A binder to this site on the MmcQ/YjbR family DNA-binding protein faces a mixed chemical problem. Aromatic rings and methionines lie among lysines and acidic residues, spread over loops and strands. The nonpolar groups offer surface to bury, while the charged groups and the loop backbones need either water or a new polar partner.

Target sequence: MHIEEYRDYCLSFPHTSEEFPFDEKTLVFKVAGKMFALTDVEEFGRVNLKCDPEEAIQLREQFPAVTAGYHMSKKHWNTVEVNGGVSDELIREWIKDSYDLVVQSLTKKLRGELGL

Starting nanobody (VHH): EVQLLESGGGLVQPGGSLRLSCAASGFTFNEYLMSWVRQAPGKGPEWVSGIEDDGSPTYYARSVKGRFTISRDNSKNTLYLQMNSLRAEDTAVYYCARALGLEELGDENLERLYRGQGTLVTVSS

Co-folded model of the target and the binder:
Amino acid sequence: MHIEEYRDYCLSFPHTSEEFPFDEKTLVFKVAGKMFALTDVEEFGRVNLKCDPEEAIQLREQFPAVTAGYHMSKKHWNTVEVNGGVSDELIREWIKDSYDLVVQSLTKKLRGELGL
Amino acid sequence: EVQLLESGGGLVQPGGSLRLSCAASGFTFNEYLMSWVRQAPGKGPEWVSGIEDDGSPTYYARSVKGRFTISRDNSKNTLYLQMNSLRAEDTAVYYCARALGLEELGDENLERLYRGQGTLVTVSS
């Protein structure tokens, strides 16, 4: 998976945006102002995705390419090595799972306002 | 008990400099991403800068990049902010904060971030 494919897929979901909030290389994707994905655009090779804590532990045990969140809280975030032996389709599934998790964390009012 | 104690604030003219310090205790300082957050009167909190547990990398808001330098001394459990070329819009209470990761420094989380009592910086001619 190339960075452009990653970026395009993250932005394909409703009400998403991208920004560089911390430095010039850390690209962050948000839905309704909440982070669901991020990566380093200067050295693209790892992506950070939000994950259910129980599932996060299982994925780290099952996939060598999945580790505890790098620079992120380790309970809620995994780091995925994009060329580390997992398919692009599986990475896309995990991006969607992260997006859905964040959408589920929004208030009922906000979800209603955004049609989510 | 976790404690973060900021110091070094004061009154300074535009173009001046100040060095803020934050003494940390009650937790394993070298395991946390540390940050400065500021809050101007009548406004919400604004993230300023962050530094990883081992001192690198460092992170800066666009409004302060090139003027402010964050650093830490893990042997002294102390966080620093060197503020140069100060402007009137830098006037705020500056808070030392700790985080488990970058996501806690997002705008939505700044109100919930554990922080000290703050030190006032006033930039005025």
């Amino acid at each position: 998976m190339h960075i452009e494919e990653y970026r395009d897929y993250c932005l394909s979901f409703p009400h998403t945006s991208e920004e560089f909030p911390f430095d010039e290389k850390t690209l962050v994707f948000k839905v309704a102002g909440k982070m669901f994905a991020l990566t380093d655009v200067e050295e693209f090779g790892r992506v950070n995705l939000k994950c259910d804590p129980e599932e996060a532990i299982q994925l780290r045990e099952q996939f060598p390419a999945v580790t505890a969140g790098y620079h992120m809280s380790k309970k809620h975030w995994n780091t995925v090595e994009v060329n580390g032996g997992v398919s692009d389709e599986l990475i896309r599934e995990w991006i969607k799972d992260s997006y859905d998790l964040v959408v589920q964390s929004l208030t009922k009012k906000l979800r209603g306002e955004l049609g989510l | 008990e976790v404690q973060l104690l900021e110091s070094g604030g004061g009154l300074v003219q535009p173009g001046g400099s100040l060095r803020l310090s934050c003494a940390a205790s009650g937790f394993t300082f070298n395991e946390y991403l540390m940050s400065w957050v500021r809050q101007a009167p009548g406004k919400g909190p604004e993230w300023v800068s962050g530094i990883e547990d081992d001192g690198s990398p460092t992170y800066y808001a666009r409004s302060v990049k090139g003027r402010f330098t964050i650093s830490r001394d893990n042997s002294k459990n102390t966080l620093y902010l060197q503020m140069n070329s100060l402007r009137a819009e830098d006037t705020a209470v500056y808070y030392c904060a700790r985080a488990l990761g970058l996501e806690e420094l997002g705008d939505e989380n700044l109100e919930r971030l554990y922080r000290g009592q703050g030190t006032l910086v006033t930039v005025s001619s």

Numbering is sequential along each chain and follows no antibody scheme. All structures here were predicted, and every outcome was computed from the modelled interface rather than measured.

At the start, binder residues W47, Y59 and L102 lay against target F22, and binder Y60 made a backbone hydrogen bond to it. Binder E52 and L102 engaged target H71, while binder E103 met target M72, S73 and W77. Binder K65 formed a salt bridge with target E24, and binder E108 rested on target K34. Each trial made one substitution in the incumbent, the best design so far, and was compared with it.

## Trial 1: E103H

E103H, in CDR3, caused a large predicted loss. The glutamate had rested against target M72, S73 and W77 and hydrogen-bonded to the S73 backbone. With histidine, the nanobody could not be placed reliably on the target. A rigid, largely neutral ring may be unable to reproduce a bond made by a carboxylate on a flexible arm. E103 was kept.

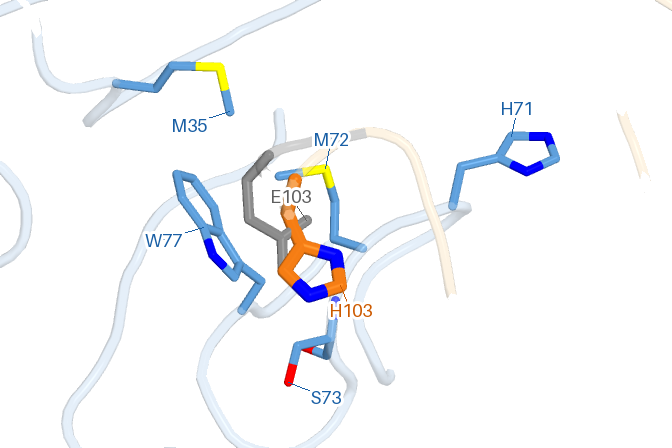
E103H, with the old side chain in gray, the new one in orange and target M35, H71, M72, S73 and W77 in blue. Dashes in these pictures mark polar contacts in a single prediction; the text follows the consensus of the predictions, so the two can differ.

## Trial 2: P57Y

P57Y, in CDR2, was predicted to improve binding. Proline had only grazed target H71, whereas tyrosine hydrogen-bonded to target D23 and lay against target K25. Nearby, binder Y59 gained a hydrogen bond to H71. Tyrosine suits such a patch, offering a hydroxyl to the acid and a ring to the lysine's hydrocarbon stem, although removing proline's backbone constraint may also have helped. This variant became the incumbent.

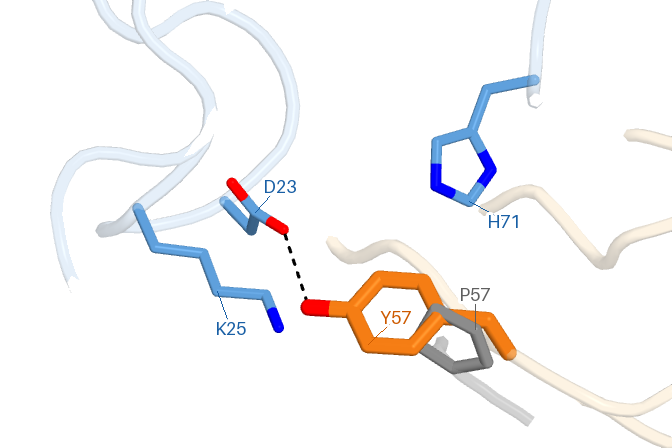
P57Y beside target D23, K25 and H71.

## Trial 3: L102V

A large predicted loss followed L102V in CDR3. Leucine had touched target F22, H71 and M72, spanning two loops, and its backbone had hydrogen-bonded to that of H71. The valine variant yielded no dependable model of the complex. Valine is shorter and branches closer to the backbone, so it probably could not bridge the same groups despite being hydrophobic too. Leucine stayed.

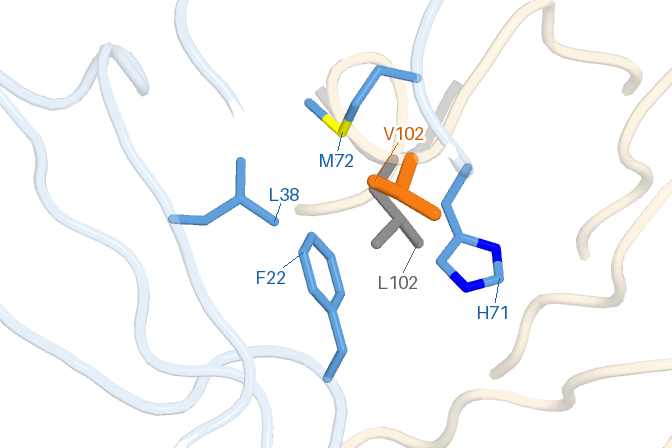
L102V among target F22, L38, H71 and M72.

## Trial 4: D53E

D53E, in CDR2, left predicted binding essentially unchanged. Neither acid made a persistent contact with the target, so the extra methylene apparently had nothing to act on. The incumbent retained D53.

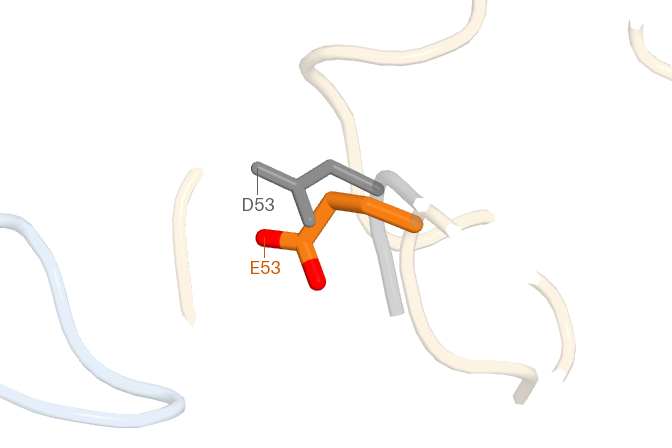
D53E, with no target residue near enough to be drawn.

## Trial 5: Y59H

The CDR2 substitution Y59H was predicted to impair binding severely. Tyrosine had both leaned on target F22 and hydrogen-bonded to target H71. Histidine preserved only the F22 contact, and new packing between binder Y57 and H71 did not compensate. The shorter side chain likely could not deliver a polar atom to where the tyrosine hydroxyl had been. Y59 remained in place.

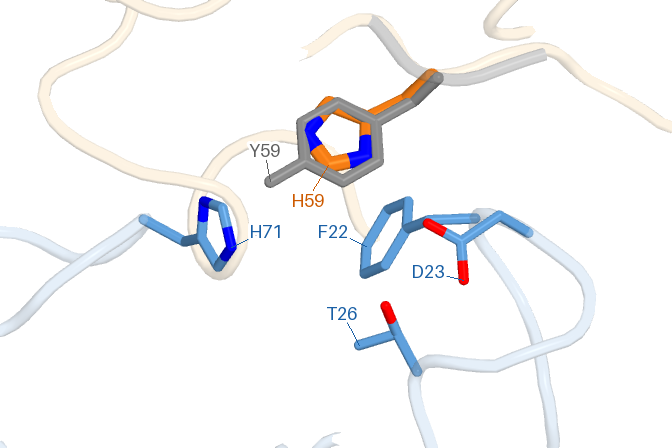
Y59H with target F22, D23, T26 and H71.

## Trial 6: E52N

E52N, in CDR2, gave a predicted loss. Asparagine still touched target H71 but lacked the glutamate's hydrogen bond to it, while binder Y57 picked up an H71 contact. One possible cost was a polar amide held against the ring, partly removed from water with no bond to the target in return. The substitution was dropped.

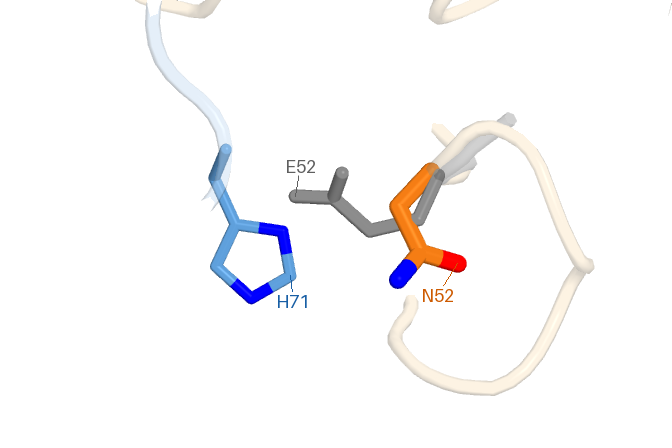
E52N next to target H71.

## Trial 7: Y57R

Y57R made little difference to predicted binding. Tyrosine's hydrogen bond to target D23 gave way to arginine salt bridges with target D23 and D40 and a hydrogen bond to target T26. Contact with target K25 persisted, but now brought two positive charges together, and binder Y59 lost its bond to target H71. The new attractions and their costs seem to have cancelled, and Y57 stayed.

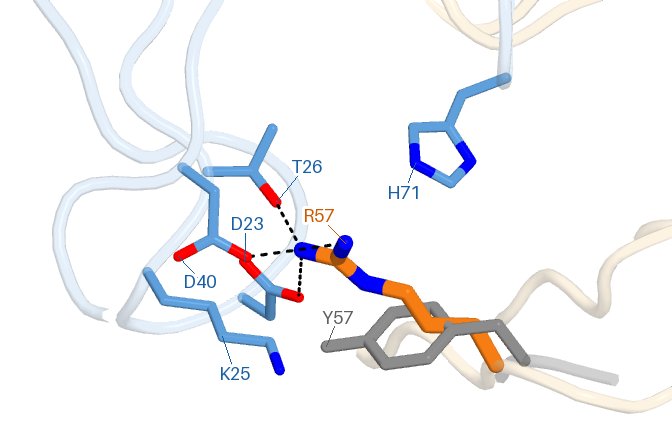
Y57R among target D23, K25, T26, D40 and H71.

## Trial 8: L100S

In CDR3, L100S was predicted to be roughly neutral. Serine lay against target S73 as leucine had, which suggests that this contact did not need a large hydrophobic side chain. The incumbent stood.

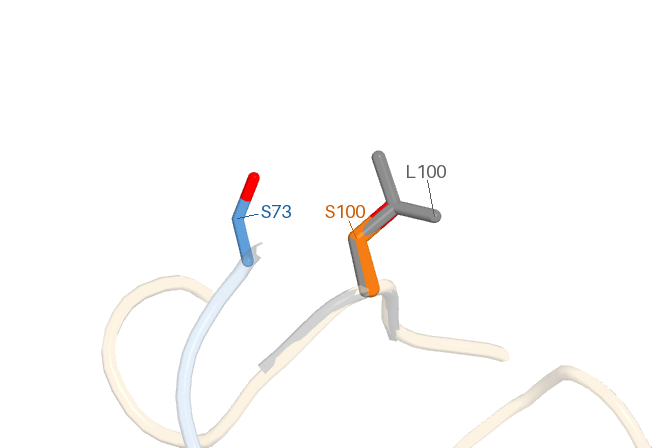
L100S beside target S73.

## Trial 9: E52Y

E52Y was predicted to impair binding. Tyrosine maintained contact with target H71 without the glutamate's hydrogen bond, and binder E103 gained a contact with target M35. The aromatic ring may have been too bulky to sit comfortably beside the histidine, though the contacts alone do not establish this. The variant was set aside.

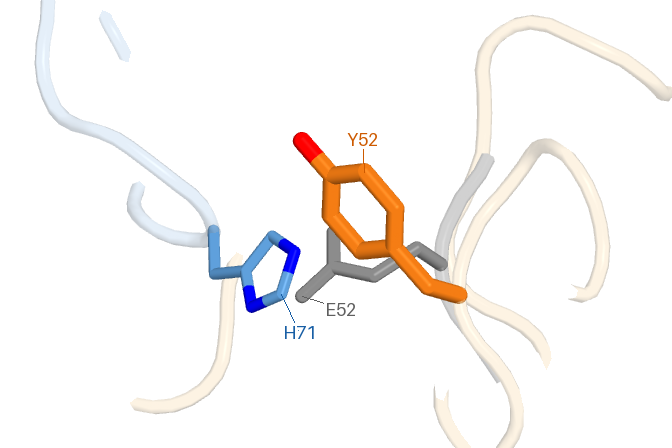
E52Y with target H71.

## Trial 10: E108Y

E108Y, in CDR3, produced a predicted loss. In the incumbent, the glutamate only brushed target G33 and K34, while tyrosine formed a hydrogen bond to target K30. The contacts therefore do not explain the result. Removing a negative charge near two lysines might have contributed, as might the bulk of the ring. E108 was retained.

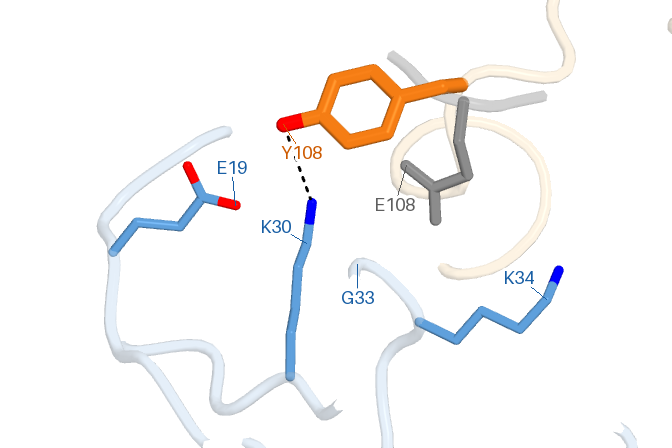
E108Y near target E19, K30, G33 and K34.

## Trial 11: E52V

E52V brought a predicted gain. Valine gave up the hydrogen bond to target H71 but stayed against that residue. Binder Y57 now also touched H71, and binder E103 reached target M35.

Asparagine and tyrosine had lost the same bond and fared worse, so the bond alone could not account for the ranking. A compact nonpolar group plausibly fits beside the histidine without the cost of stripping water from a polar side chain or accommodating a large ring. The incumbent now carried E52V/P57Y.

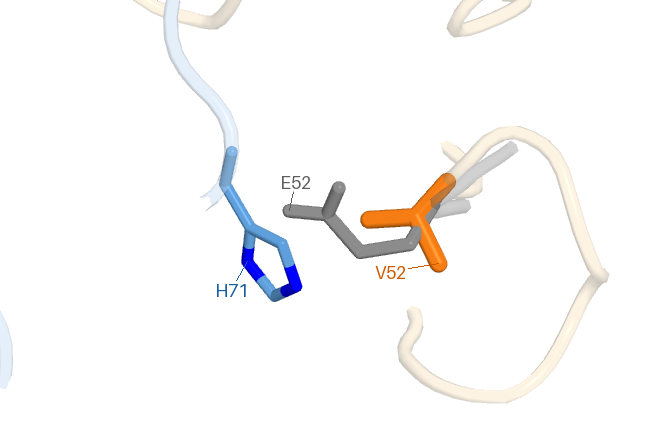
E52V alongside target H71.

## Trial 12: D107E

Predicted binding hardly moved with D107E in CDR3. The charge was conserved, and neither side chain held a lasting contact with the target. D107 was left as it was.

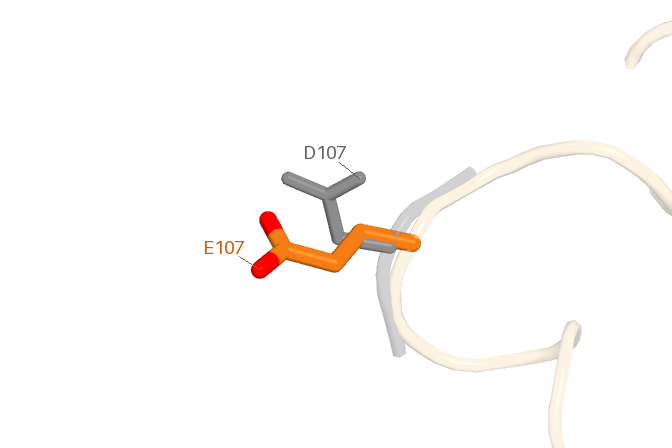
D107E, with no target residue within drawing range.

## Trial 13: V52I

V52I came out about level with the incumbent in predicted binding. Isoleucine sat against target H71 just as valine did. This fits a preference for modest aliphatic side chains here, with room for another carbon but no evident reward for it. Valine was carried forward.

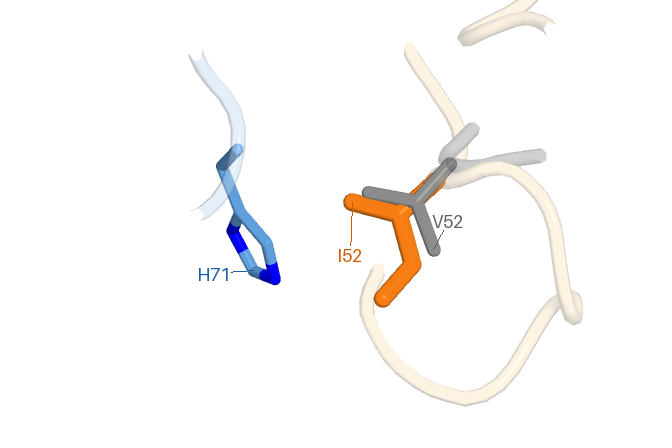
V52I next to target H71.

## Trial 14: E108Q

E108Q had no appreciable predicted effect. The glutamate had rested on target K34, and glutamine rested on neighbouring G33 instead. With no salt bridge at stake in this design, a neutral side chain of the same length apparently served equally well. The incumbent kept its glutamate.

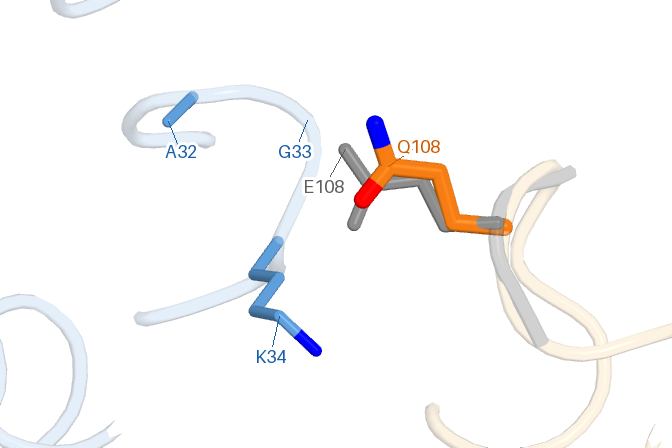
E108Q with target A32, G33 and K34.

## Trial 15: G106L

G106L, in CDR3, was predicted to improve binding. Glycine had scarcely reached target F22, but leucine nestled against target P21, F22, K30 and M35. Binder E103 gained a hydrogen bond to target W77, and binder E108 formed a salt bridge with K30. In exchange, binder L102 and E103 lost their packing against target M72 and S73, respectively.

Leucine probably helped by covering nonpolar surface that glycine had left open, and the new polar interactions may have added to the benefit. The incumbent became E52V/P57Y/G106L.

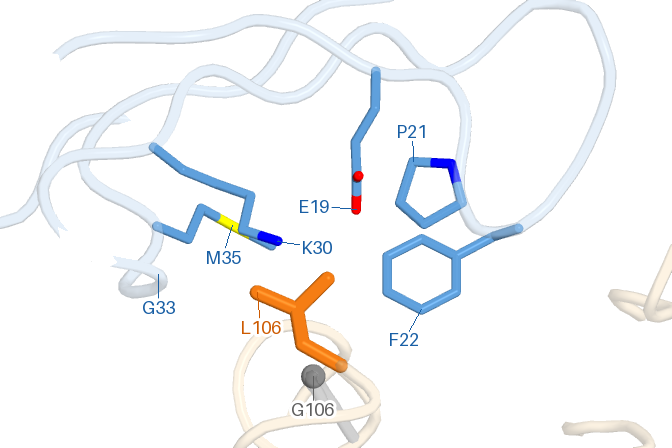
G106L among target E19, P21, F22, K30, G33 and M35.

## Trial 16: E108N

E108N led to a large predicted loss. The glutamate had paired with target K30 and touched target G33, whereas asparagine made no consistent contact. Binder L102 regained target M72, but binder Y57 lost a hydrogen bond to target K25, binder Y59 its contact with target D23, and binder Y60 its backbone bond to target F22.

Such scattered changes suggest that the whole nanobody shifted. Glutamine had been tolerated before the salt bridge formed, so the contrast could reflect the new context, asparagine's shorter reach, or both. E108 stayed.

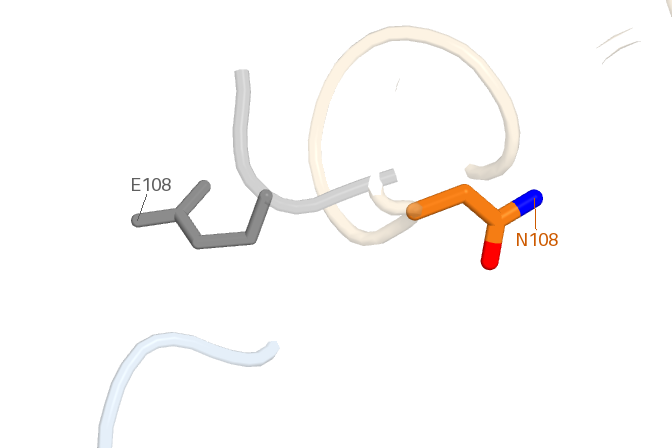
E108N, with the old binder laid onto the new pose and no target residue close enough to be drawn.

## Trial 17: Y57T

Y57T left predicted binding about where it was. In this incumbent, tyrosine hydrogen-bonded to target K25 and touched both K25 and target H71. Threonine kept only the H71 contact, and binder Y59 stopped packing against that histidine. Since arginine and threonine each matched tyrosine, the earlier gain may have owed more to replacing proline than to any particular contact. Y57 was retained.

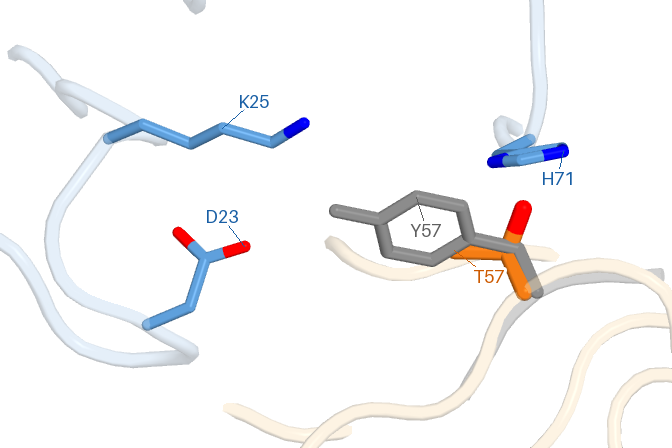
Y57T beside target D23, K25 and H71.

## Trial 18: G101T

G101T, in CDR3, was predicted to impair binding greatly. Glycine had made only glancing contact with target H71, M72 and S73, and with threonine no trustworthy arrangement of the complex emerged. A branched side chain may have crowded this target loop, or CDR3 may need a backbone shape that glycine adopts more easily. G101 was kept.

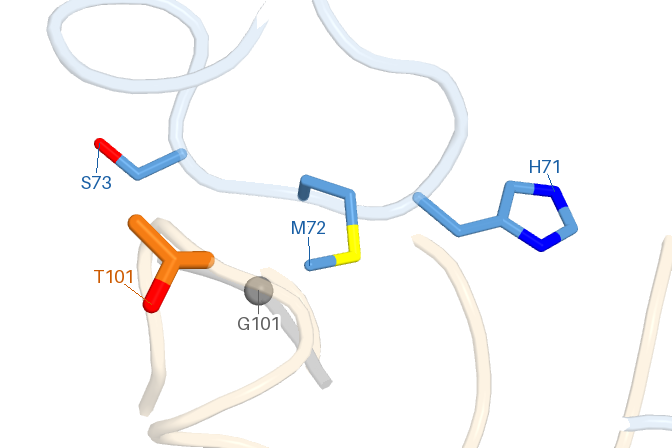
G101T, with the variant laid onto the earlier design's pose near target H71, M72 and S73.

## The resulting design

The best design overall was E52V/P57Y/G106L, which showed a large predicted gain over the start and a confidently modelled interface.

Final sequence: EVQLLESGGGLVQPGGSLRLSCAASGFTFNEYLMSWVRQAPGKGPEWVSGIVDDGSYTYYARSVKGRFTISRDNSKNTLYLQMNSLRAEDTAVYYCARALGLEELLDENLERLYRGQGTLVTVSS

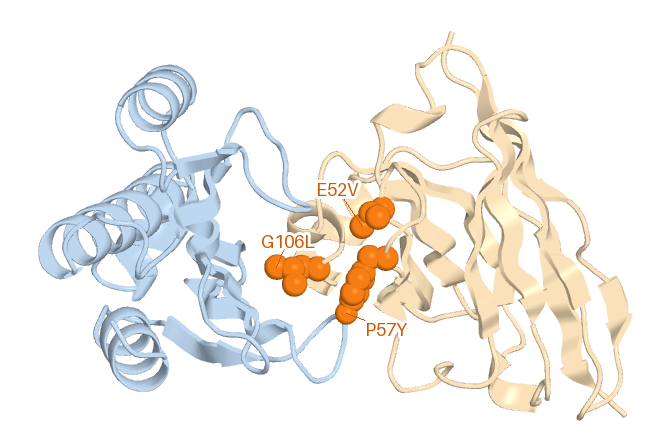
The whole final complex, with the target in pale blue, the binder in pale orange and the side chains changed by E52V/P57Y/G106L as orange spheres.

## What this target wants from a binder

The predictions favored a binder that surrounds target F22 and H71. Binder W47, Y59, L102, L105 and L106 gathered around F22, while binder V52, Y57, Y59 and L102 met H71. Tyrosine at 59 and leucine at 102 touched both, and neither tolerated the shorter replacement tried. Backbone hydrogen bonds from binder Y60, L100 and L102 accompanied this packing.

Around that core, the models preferred valine or isoleucine at binder position 52 and leucine at 106. They also favored glutamate at 103, bonded to target W77 and the S73 backbone, and glutamate at 108, paired with target K30 once L106 was present. Binder position 57 accepted tyrosine, arginine or threonine, and the substitutions tried at 53, 100 and 107 mattered little.

The predictions argued against proline at binder position 57, polar or bulky residues at 52, histidine at 59 or 103, valine at 102, and tyrosine or asparagine at 108. They also called for judging each glycine by its surroundings: a side chain paid off at 106, facing nonpolar target surface, while glycine remained preferable to threonine at 101, beside the target's H71 to S73 loop.